A glutamine sits in the middle of this site, on a short helical turn between two loops, where both chains of the antibody Fv reach it. It belongs to the target, a hemerythrin-like domain-containing protein from Thalassotalea marina. All structures and binding effects here come from computation rather than measurement.

Target: MLFKLVNMNKILYWISYMSLINNYFSVDHQKLDCLFEAFISHRTKGDDNGYNYFQLFHKGLIQHIEWEEKILFPFIENLVPMSQGPTSVMCEEHGQIKVLLEIIDHKLASQFNGEILEITQLTTILAAHNLKEENVLYPMIDNNINQAQRAEIFSEMELLQQTKRA

Starting Fv: VH: EVQLVESGAEVVKPGASVKMSCKASGYTFTNFIMHWIKQTPGQGLEWIGAIYPKTDKTSYTQKFKVKATLTSDKSSSTAYMQLSSLTSEDSAVYFCARGSDIGWGAMGYWGQGTSVTVSS VL: DIVMTQSPASLTVSLGQRATISCRASKSLYLWEQYQLHWYQQRPGQPPKLLIYLASKLHSGVPARFNGSGSGTDFTLNIHPVEEEDAATYYCQHSTEDPVTFGSGTKLEIK

Predicted structure:
Amino acid sequence: MLFKLVNMNKILYWISYMSLINNYFSVDHQKLDCLFEAFISHRTKGDDNGYNYFQLFHKGLIQHIEWEEKILFPFIENLVPMSQGPTSVMCEEHGQIKVLLEIIDHKLASQFNGEILEITQLTTILAAHNLKEENVLYPMIDNNINQAQRAEIFSEMELLQQTKRA
Amino acid sequence: EVQLVESGAEVVKPGASVKMSCKASGYTFTNFIMHWIKQTPGQGLEWIGAIYPKTDKTSYTQKFKVKATLTSDKSSSTAYMQLSSLTSEDSAVYFCARGSDIGWGAMGYWGQGTSVTVSS
Amino acid sequence: DIVMTQSPASLTVSLGQRATISCRASKSLYLWEQYQLHWYQQRPGQPPKLLIYLASKLHSGVPARFNGSGSGTDFTLNIHPVEEEDAATYYCQHSTEDPVTFGSGTKLEIK
């Protein structure tokens, strides 16, 4: 029963303390993808439980974006020539993603029965967005930090998450 | 639709200063680097520097570190460049440019240019 | 600073033929697994317009007759077939380090 005593966020934190930034954040992408797939599966069946999975996905994705924008991206911005702006497009896409999330949540909460076109828009932007992070940004951080710096990043992420849950 | 609208043409005397503006719309102003570029017939395009409005961090070509000062106003989504101690060599067209939607230092959106004429 | 040497300074090309513009950098432009080299078109009285980014990728809305190639320090912009609206000045630009620098420009005229 060891895994029942450790929630998913603590397992991810411990794995990432011993592993790379790319490993932790890519696993978090996979966790979020699973929640979104569960949402789609239940909605396709006409099952009322789909909205609960979307709410978990929405909350989890907002936390993921906050870790990136408040902790990870400022770190990246100090690694490169300022003129490159390596996080600019990612932050703009985060804004677009947040808008789509709010529209979808509103339609689901109002029990809108039609096709929610924003779901396809979200899936498209998020897939391309996550690949850019996994293939470029997360490896860039991992290639330019030591273990102490990595531990500091994860400690700040844990602190940020705890203050939001209060 | 991203738009950058620069302030109007300036005719100024040697030794004066000029402050020009670049008003941004159609995107989140603080997310993108704003670049400033000088154009003269004899020297083509010269990068003056850039500002990141989120942090107000700046970077300049060495030639312009004393000549130019880059600032921004987040509340009006406007970037500014001040040129000091003007000489005839400062007569040029000055562009603001925003980083492209693909990132990595390409400049995808440009203002219409501000003409500065330093007359003796 | 990285010096960007562009050639020729000007060229005249017949309608429908090929224009070839060269850009050479004083050091490799390879960074983050890509060549940080961009091409711009500037028509008279207009601001520059991004054509090609990361050496070879077409910017949105740019016709397929524009082609960028090259690696390391040597890059080429090809325009084929050349059309009347292509009369402009073309610039290369690197983004490998600060300060950013541009090539001196190539003026294309159509005869």

Numbering runs sequentially along each chain. Binder residues are marked heavy or light, and unmarked ones, like that glutamine, Gln84, are the target's. Each candidate is built on the template, the best design so far.

## Candidate 1

The substitutions are heavy Thr28 to His, heavy Tyr52 to Lys, heavy Gly103 to Ser and light Asp98 to Asn. The threonine hydrogen-bonds to Glu92, the tyrosine to Glu77 and the aspartate to Met82 and Ser83, while the glycine grazes Gln84 and Val89.

Should the binder carry these, its predicted affinity falls sharply. No reliable pose emerges, but disturbing several polar anchors together is a plausible cause.

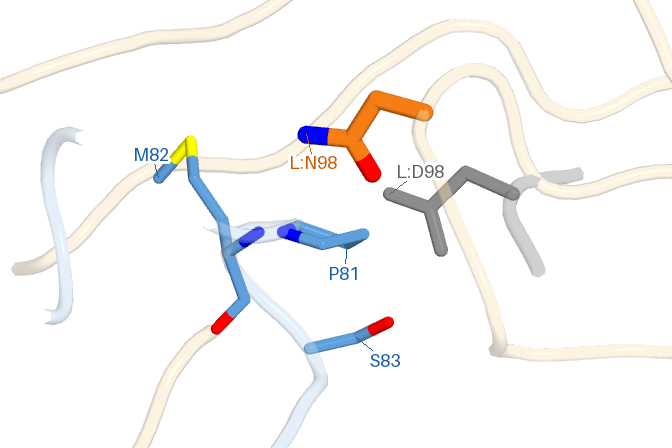
Light Asp98 to Asn beside Pro81, Met82 and Ser83, with the old side chain gray, the new orange and target residues blue. Each close-up shows one of several predicted models, with close polar atoms joined by dashes; a bond that most other predictions lack is treated as absent in the text.

## Candidate 2

Here the changes are heavy Tyr52 to Gly, heavy Gly103 to Asn and light Trp32 to Asp. The first two originals face Glu77 and Gln84/Val89 respectively, and the CDR-L1 tryptophan lies against Val80 and Met140.

The computed outcome is a steep decline, with the binder's placement uncertain. Both aromatic rings are gone, and a carboxylate probably suits that greasy patch poorly.

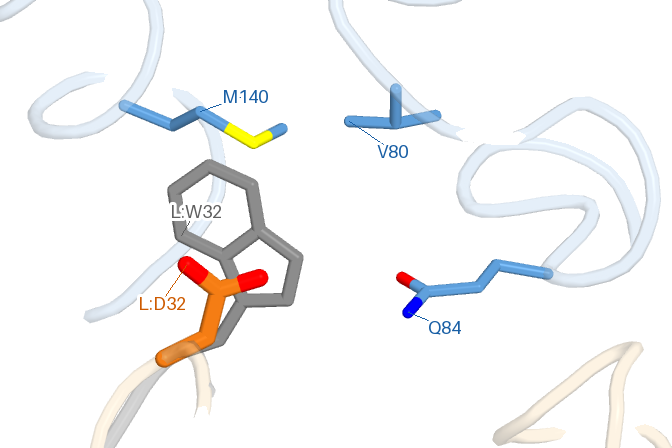
Light Trp32 to Asp, overlaid on the earlier pose, near Val80, Gln84 and Met140.

## Candidate 3

This pairs heavy Asp101 to Pro with light Thr96 to Arg. The aspartate only brushes Val89, and the threonine Pro81 and Gln84.

For this variant, the modelled interface binds far worse. The new residues remain marginal, but heavy Thr28 and Trp104 lose backbone hydrogen bonds to Glu92 and Gln84, and heavy Phe32 leaves Val89. Proline may reshape CDR-H3, though the arginine could contribute.

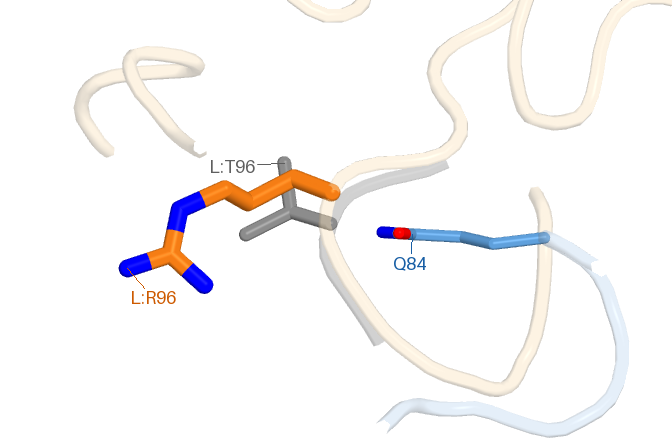
Light Thr96 to Arg beside Gln84.

## Candidate 4

Next come heavy Asn31 to Ser, heavy Tyr52 to Phe, heavy Gly103 to Ala and light Val100 to Thr. The asparagine bonds to Ser88 and Glu92 and rests on Cys91, and the tyrosine bonds to Glu77. The glycine skims Gln84 and Val89, the valine Ser83.

Against the template, predicted binding is judged much worse, and no pose is dependable. Even conservative swaps can matter: serine has less reach, and phenylalanine lacks a hydroxyl to offer Glu77.

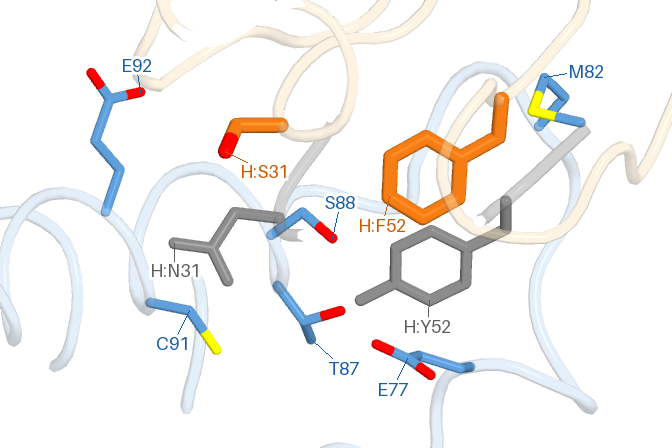
Heavy Asn31 to Ser and Tyr52 to Phe, with Glu77, Ser88, Cys91 and Glu92.

## Candidate 5

This one combines heavy Thr28 to His, heavy Asn31 to Leu, heavy Gly105 to Val and light Glu97 to Trp. The first two originals hold Glu92, the glycine bonds backbone to backbone with Gln84, and the glutamate hardly reaches Pro81.

With these aboard, affinity is expected to drop heavily. The pose is unresolved, but leucine's side chain cannot hydrogen-bond to Glu92, and valine may crowd Gln84.

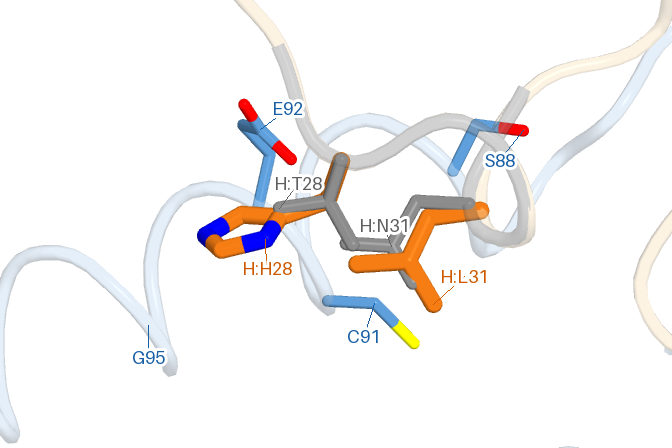
Heavy Asn31 to Leu and Thr28 to His, overlaid on the earlier pose, near Ser88, Cys91 and Glu92.

## Candidate 6

Two changes are made: light Leu29 to Val in CDR-L1 and light Lys57 to Asn in CDR-L2. Neither original consistently touches the target.

The predicted outcome is an improvement, and this becomes the template. The replacements make no lasting contact either, so the contacts don't explain the gain.

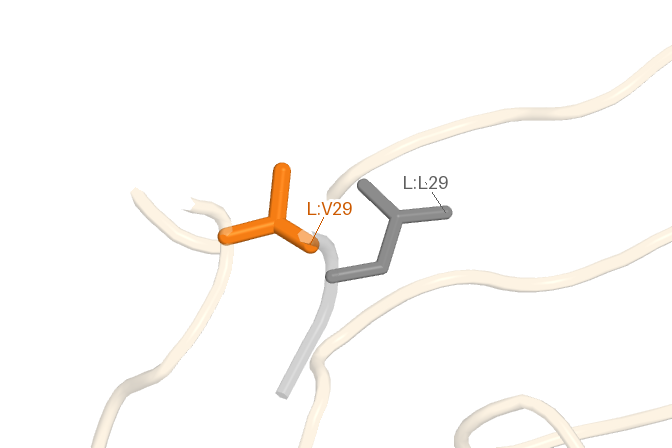
Light Leu29 to Val, with no target residue close enough to draw.

## Candidate 7

The substitutions are heavy Thr55 to Asn, heavy Ser100 to Gly and light Leu31 to Tyr. The threonine stands clear of the target, the serine grazes Val89 and the leucine Gln84.

For this variant, the computed interface binds better, and all three carry forward. Light Tyr31 lies on Val80, Pro81 and Gln84 and hydrogen-bonds to the Leu79 backbone. Heavy Gly100 skirts Gln84, Gly85, Ser88 and Val89, while heavy Asn55 stays away. Heavy Ile33, His35 and Trp47 gain contacts with Ser83, although others go, including heavy Trp104's backbone bond to Gln84. Tyrosine's ring and hydroxyl seem well matched to this loop, but its share isn't isolated.

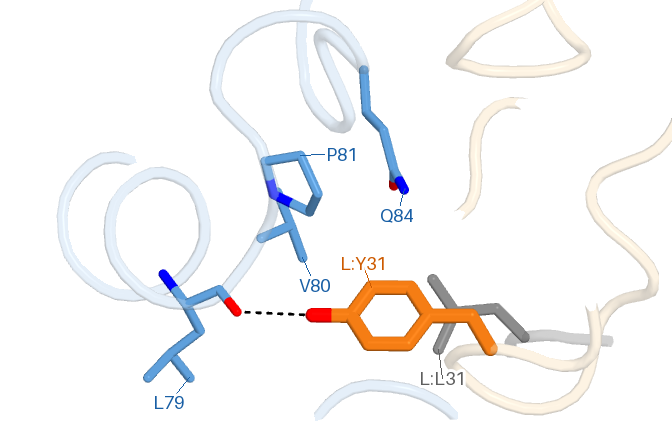
Light Leu31 to Tyr with Leu79, Val80, Pro81 and Gln84.

## Candidate 8

Now we have heavy Asn31 to Tyr, heavy Gly100 to Thr and light Asp98 to Glu. The asparagine bonds to Ser88 and Glu92, the glycine sits loosely by Gln84 and Val89, and the aspartate bonds to Ser83.

Modelled binding is judged far worse than the template's. Heavy Tyr31 rests on Cys91 and Glu92 without the old hydrogen bonds, heavy Thr100 loses touch, and heavy Phe32 leaves Val89. Light Glu98 adds contacts along Pro81 to Ser83, apparently too little to offset the heavy-chain losses.

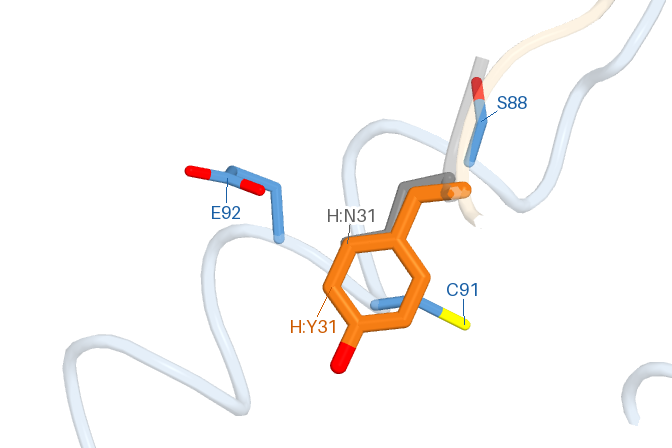
Heavy Asn31 to Tyr with Ser88, Cys91 and Glu92.

## Candidate 9

This pairs heavy Asp101 to Asn with light Ser95 to Pro. The aspartate brushes Val89, and the serine's backbone bonds to Gln84.

Should the binder carry both, predicted affinity falls a long way. Heavy Asn101 still just brushes Val89, and light Pro95 bonds through its backbone to both Ser83 and Gln84. However, heavy Ile33, His35 and Trp47 lose their contacts with Ser83, suggesting that the proline or the lost charge shifts the fit.

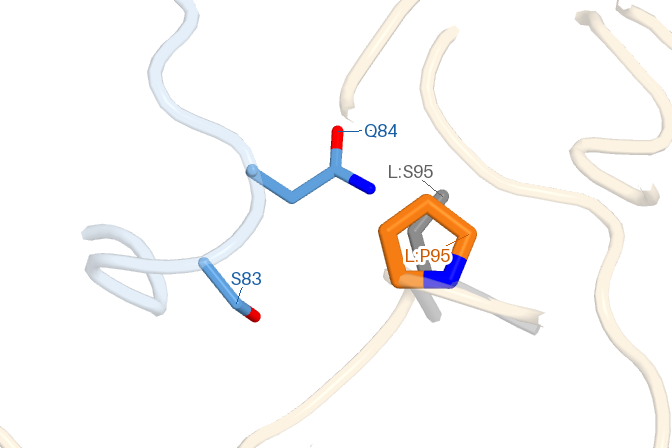
Light Ser95 to Pro, with the old binder overlaid on the new pose, beside Ser83 and Gln84.

## Candidate 10

The changes are heavy Tyr27 to Lys, heavy Thr28 to Asn and heavy Gly100 to Trp. The tyrosine grazes Glu92, the threonine bonds to it, and the glycine lies near Gln84 and Val89.

The expected outcome is a large decline, without a trustworthy pose. Tryptophan may not fit where glycine did, and the hold on Glu92 may suffer too.

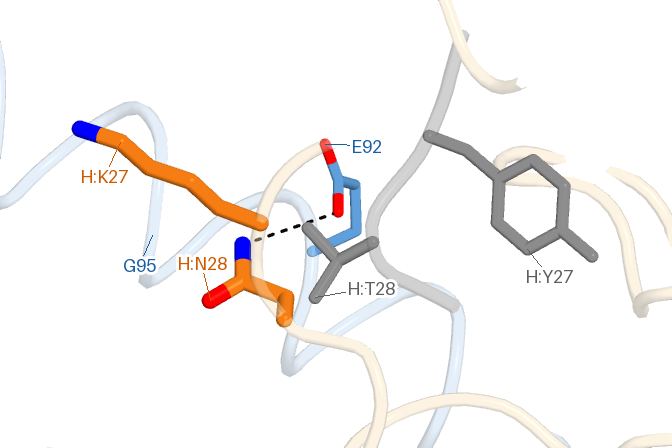
Heavy Thr28 to Asn and Tyr27 to Lys near Glu92 and Gly95.

## Candidate 11

This combines heavy Asn31 to Leu, heavy Gly99 to His, light Gln34 to Glu and light Asp98 to Ile. The asparagine bonds to Ser88 and Glu92, the glycine has no regular partner, the glutamine rests on Met140, and the aspartate bonds to Ser83.

For this variant, predicted binding is much worse and the placement doubtful. Putting hydrocarbon side chains at two hydrogen-bonding positions is a likely contributor.

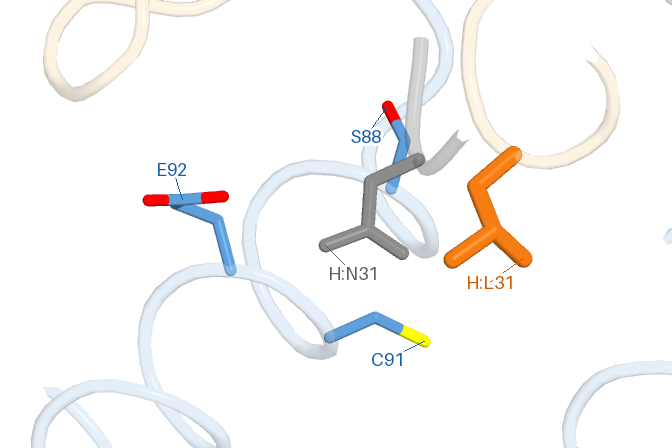
Heavy Asn31 to Leu with Ser88, Cys91 and Glu92.

## Candidate 12

Here come heavy Asp101 to Pro, light Gln36 to Tyr, light Thr96 to Tyr and light Glu97 to Ser. All the originals make only glancing contact, variously with Val89, Gln84 and Pro81.

Computed binding is judged far below the template's, and no convincing pose forms. Proline may again distort CDR-H3, or the tyrosines may crowd Gln84.

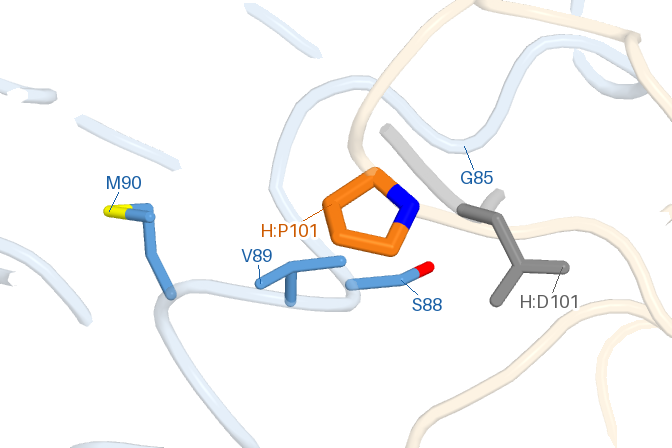
Heavy Asp101 to Pro, overlaid on the earlier pose, near Gly85, Ser88, Val89 and Met90.

## Candidate 13

The substitutions are heavy Gly105 to Gln, light Trp32 to Asp and light Thr96 to Met. The glycine and threonine skim the stretch from Pro81 to Gln84. In this template the tryptophan covers Ile76, Leu79, Val80, Met140, Ile141 and Asn144.

With these, affinity is predicted to fall steeply, and the pose is uncertain. A small charged residue presumably cannot replace a broad ring on this mostly nonpolar surface.

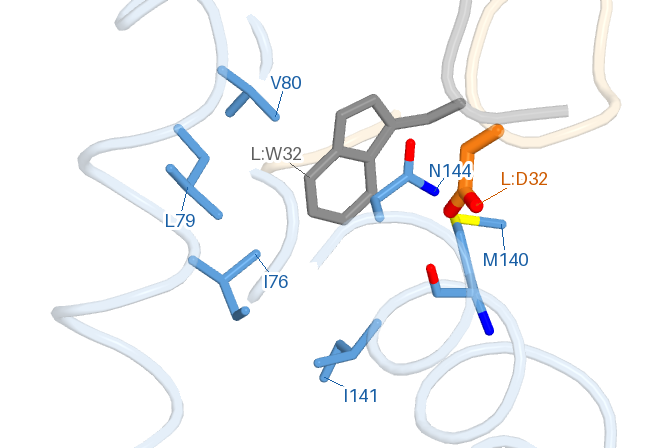
Light Trp32 to Asp, overlaid on the earlier pose, with Ile76, Leu79, Val80, Met140, Ile141 and Asn144.

## Candidate 14

The changes are heavy Phe32 to Trp, heavy Gly103 to Thr, light Gln36 to Arg and light Glu97 to Thr. The phenylalanine lies on Ser88, Val89 and Glu92, and the glycine has no stable contact. The glutamine grazes Gln84, the glutamate Pro81.

The modelled outcome is an improvement, and all four are kept. Heavy Trp32 stays on Ser88 and hydrogen-bonds to Glu92, probably through the ring NH that phenylalanine lacks. Heavy Thr103 meets Val136, light Arg36 bonds to Gln84, and light Thr97's backbone bonds to Ser83. Together these seem to outweigh the loss of heavy Ile33's and His35's contacts with Ser83.

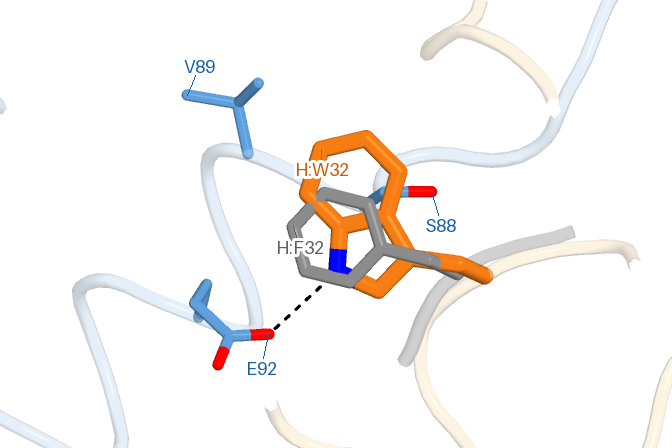
Heavy Phe32 to Trp with Ser88, Val89 and Glu92.

## What the target wants

Candidate 14, which inherits the substitutions of 6 and 7, is the overall best. It has a confidently modelled interface and is predicted to bind far better than the start.

Final Fv: VH: EVQLVESGAEVVKPGASVKMSCKASGYTFTNWIMHWIKQTPGQGLEWIGAIYPKNDKTSYTQKFKVKATLTSDKSSSTAYMQLSSLTSEDSAVYFCARGGDITWGAMGYWGQGTSVTVSS VL: DIVMTQSPASLTVSLGQRATISCRASKSVYYWEQYRLHWYQQRPGQPPKLLIYLASNLHSGVPARFNGSGSGTDFTLNIHPVEEEDAATYYCQHSTTDPVTFGSGTKLEIK

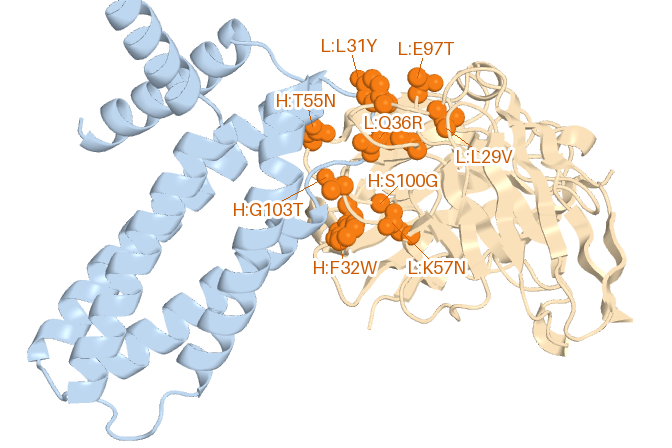
The final complex, target pale blue and binder pale orange, with side chains that differ from the start as orange spheres.

Since substitutions always came in groups, any single position is an inference. The predictions favor hydrogen-bond donors around Glu92, supplied by heavy Thr28, Asn31 and Trp32. They favor polar partners for Ser83 and Gln84: light Arg36, Asp98 and the CDR-L3 backbone. Aromatic rings suit the flatter packing, with light Tyr31 on Val80 and Pro81, light Trp32 between Val80 and Met140, and heavy Tyr52 against Glu77 and Pro86. In CDR-H3, heavy Asp101 bonds to the backbone at Ser88 and Val89, while heavy Ile102, Thr103 and Trp104 cover nonpolar ground including Pro86, Val89 and Val136.

They disfavor aspartate at light 32, hydrophobic replacements at heavy 31 or light 98, added bulk at heavy 100 or 105, and proline at heavy 101 or light 95. Position heavy 103 is more forgiving than the early candidates suggest, since threonine fits there in the final model.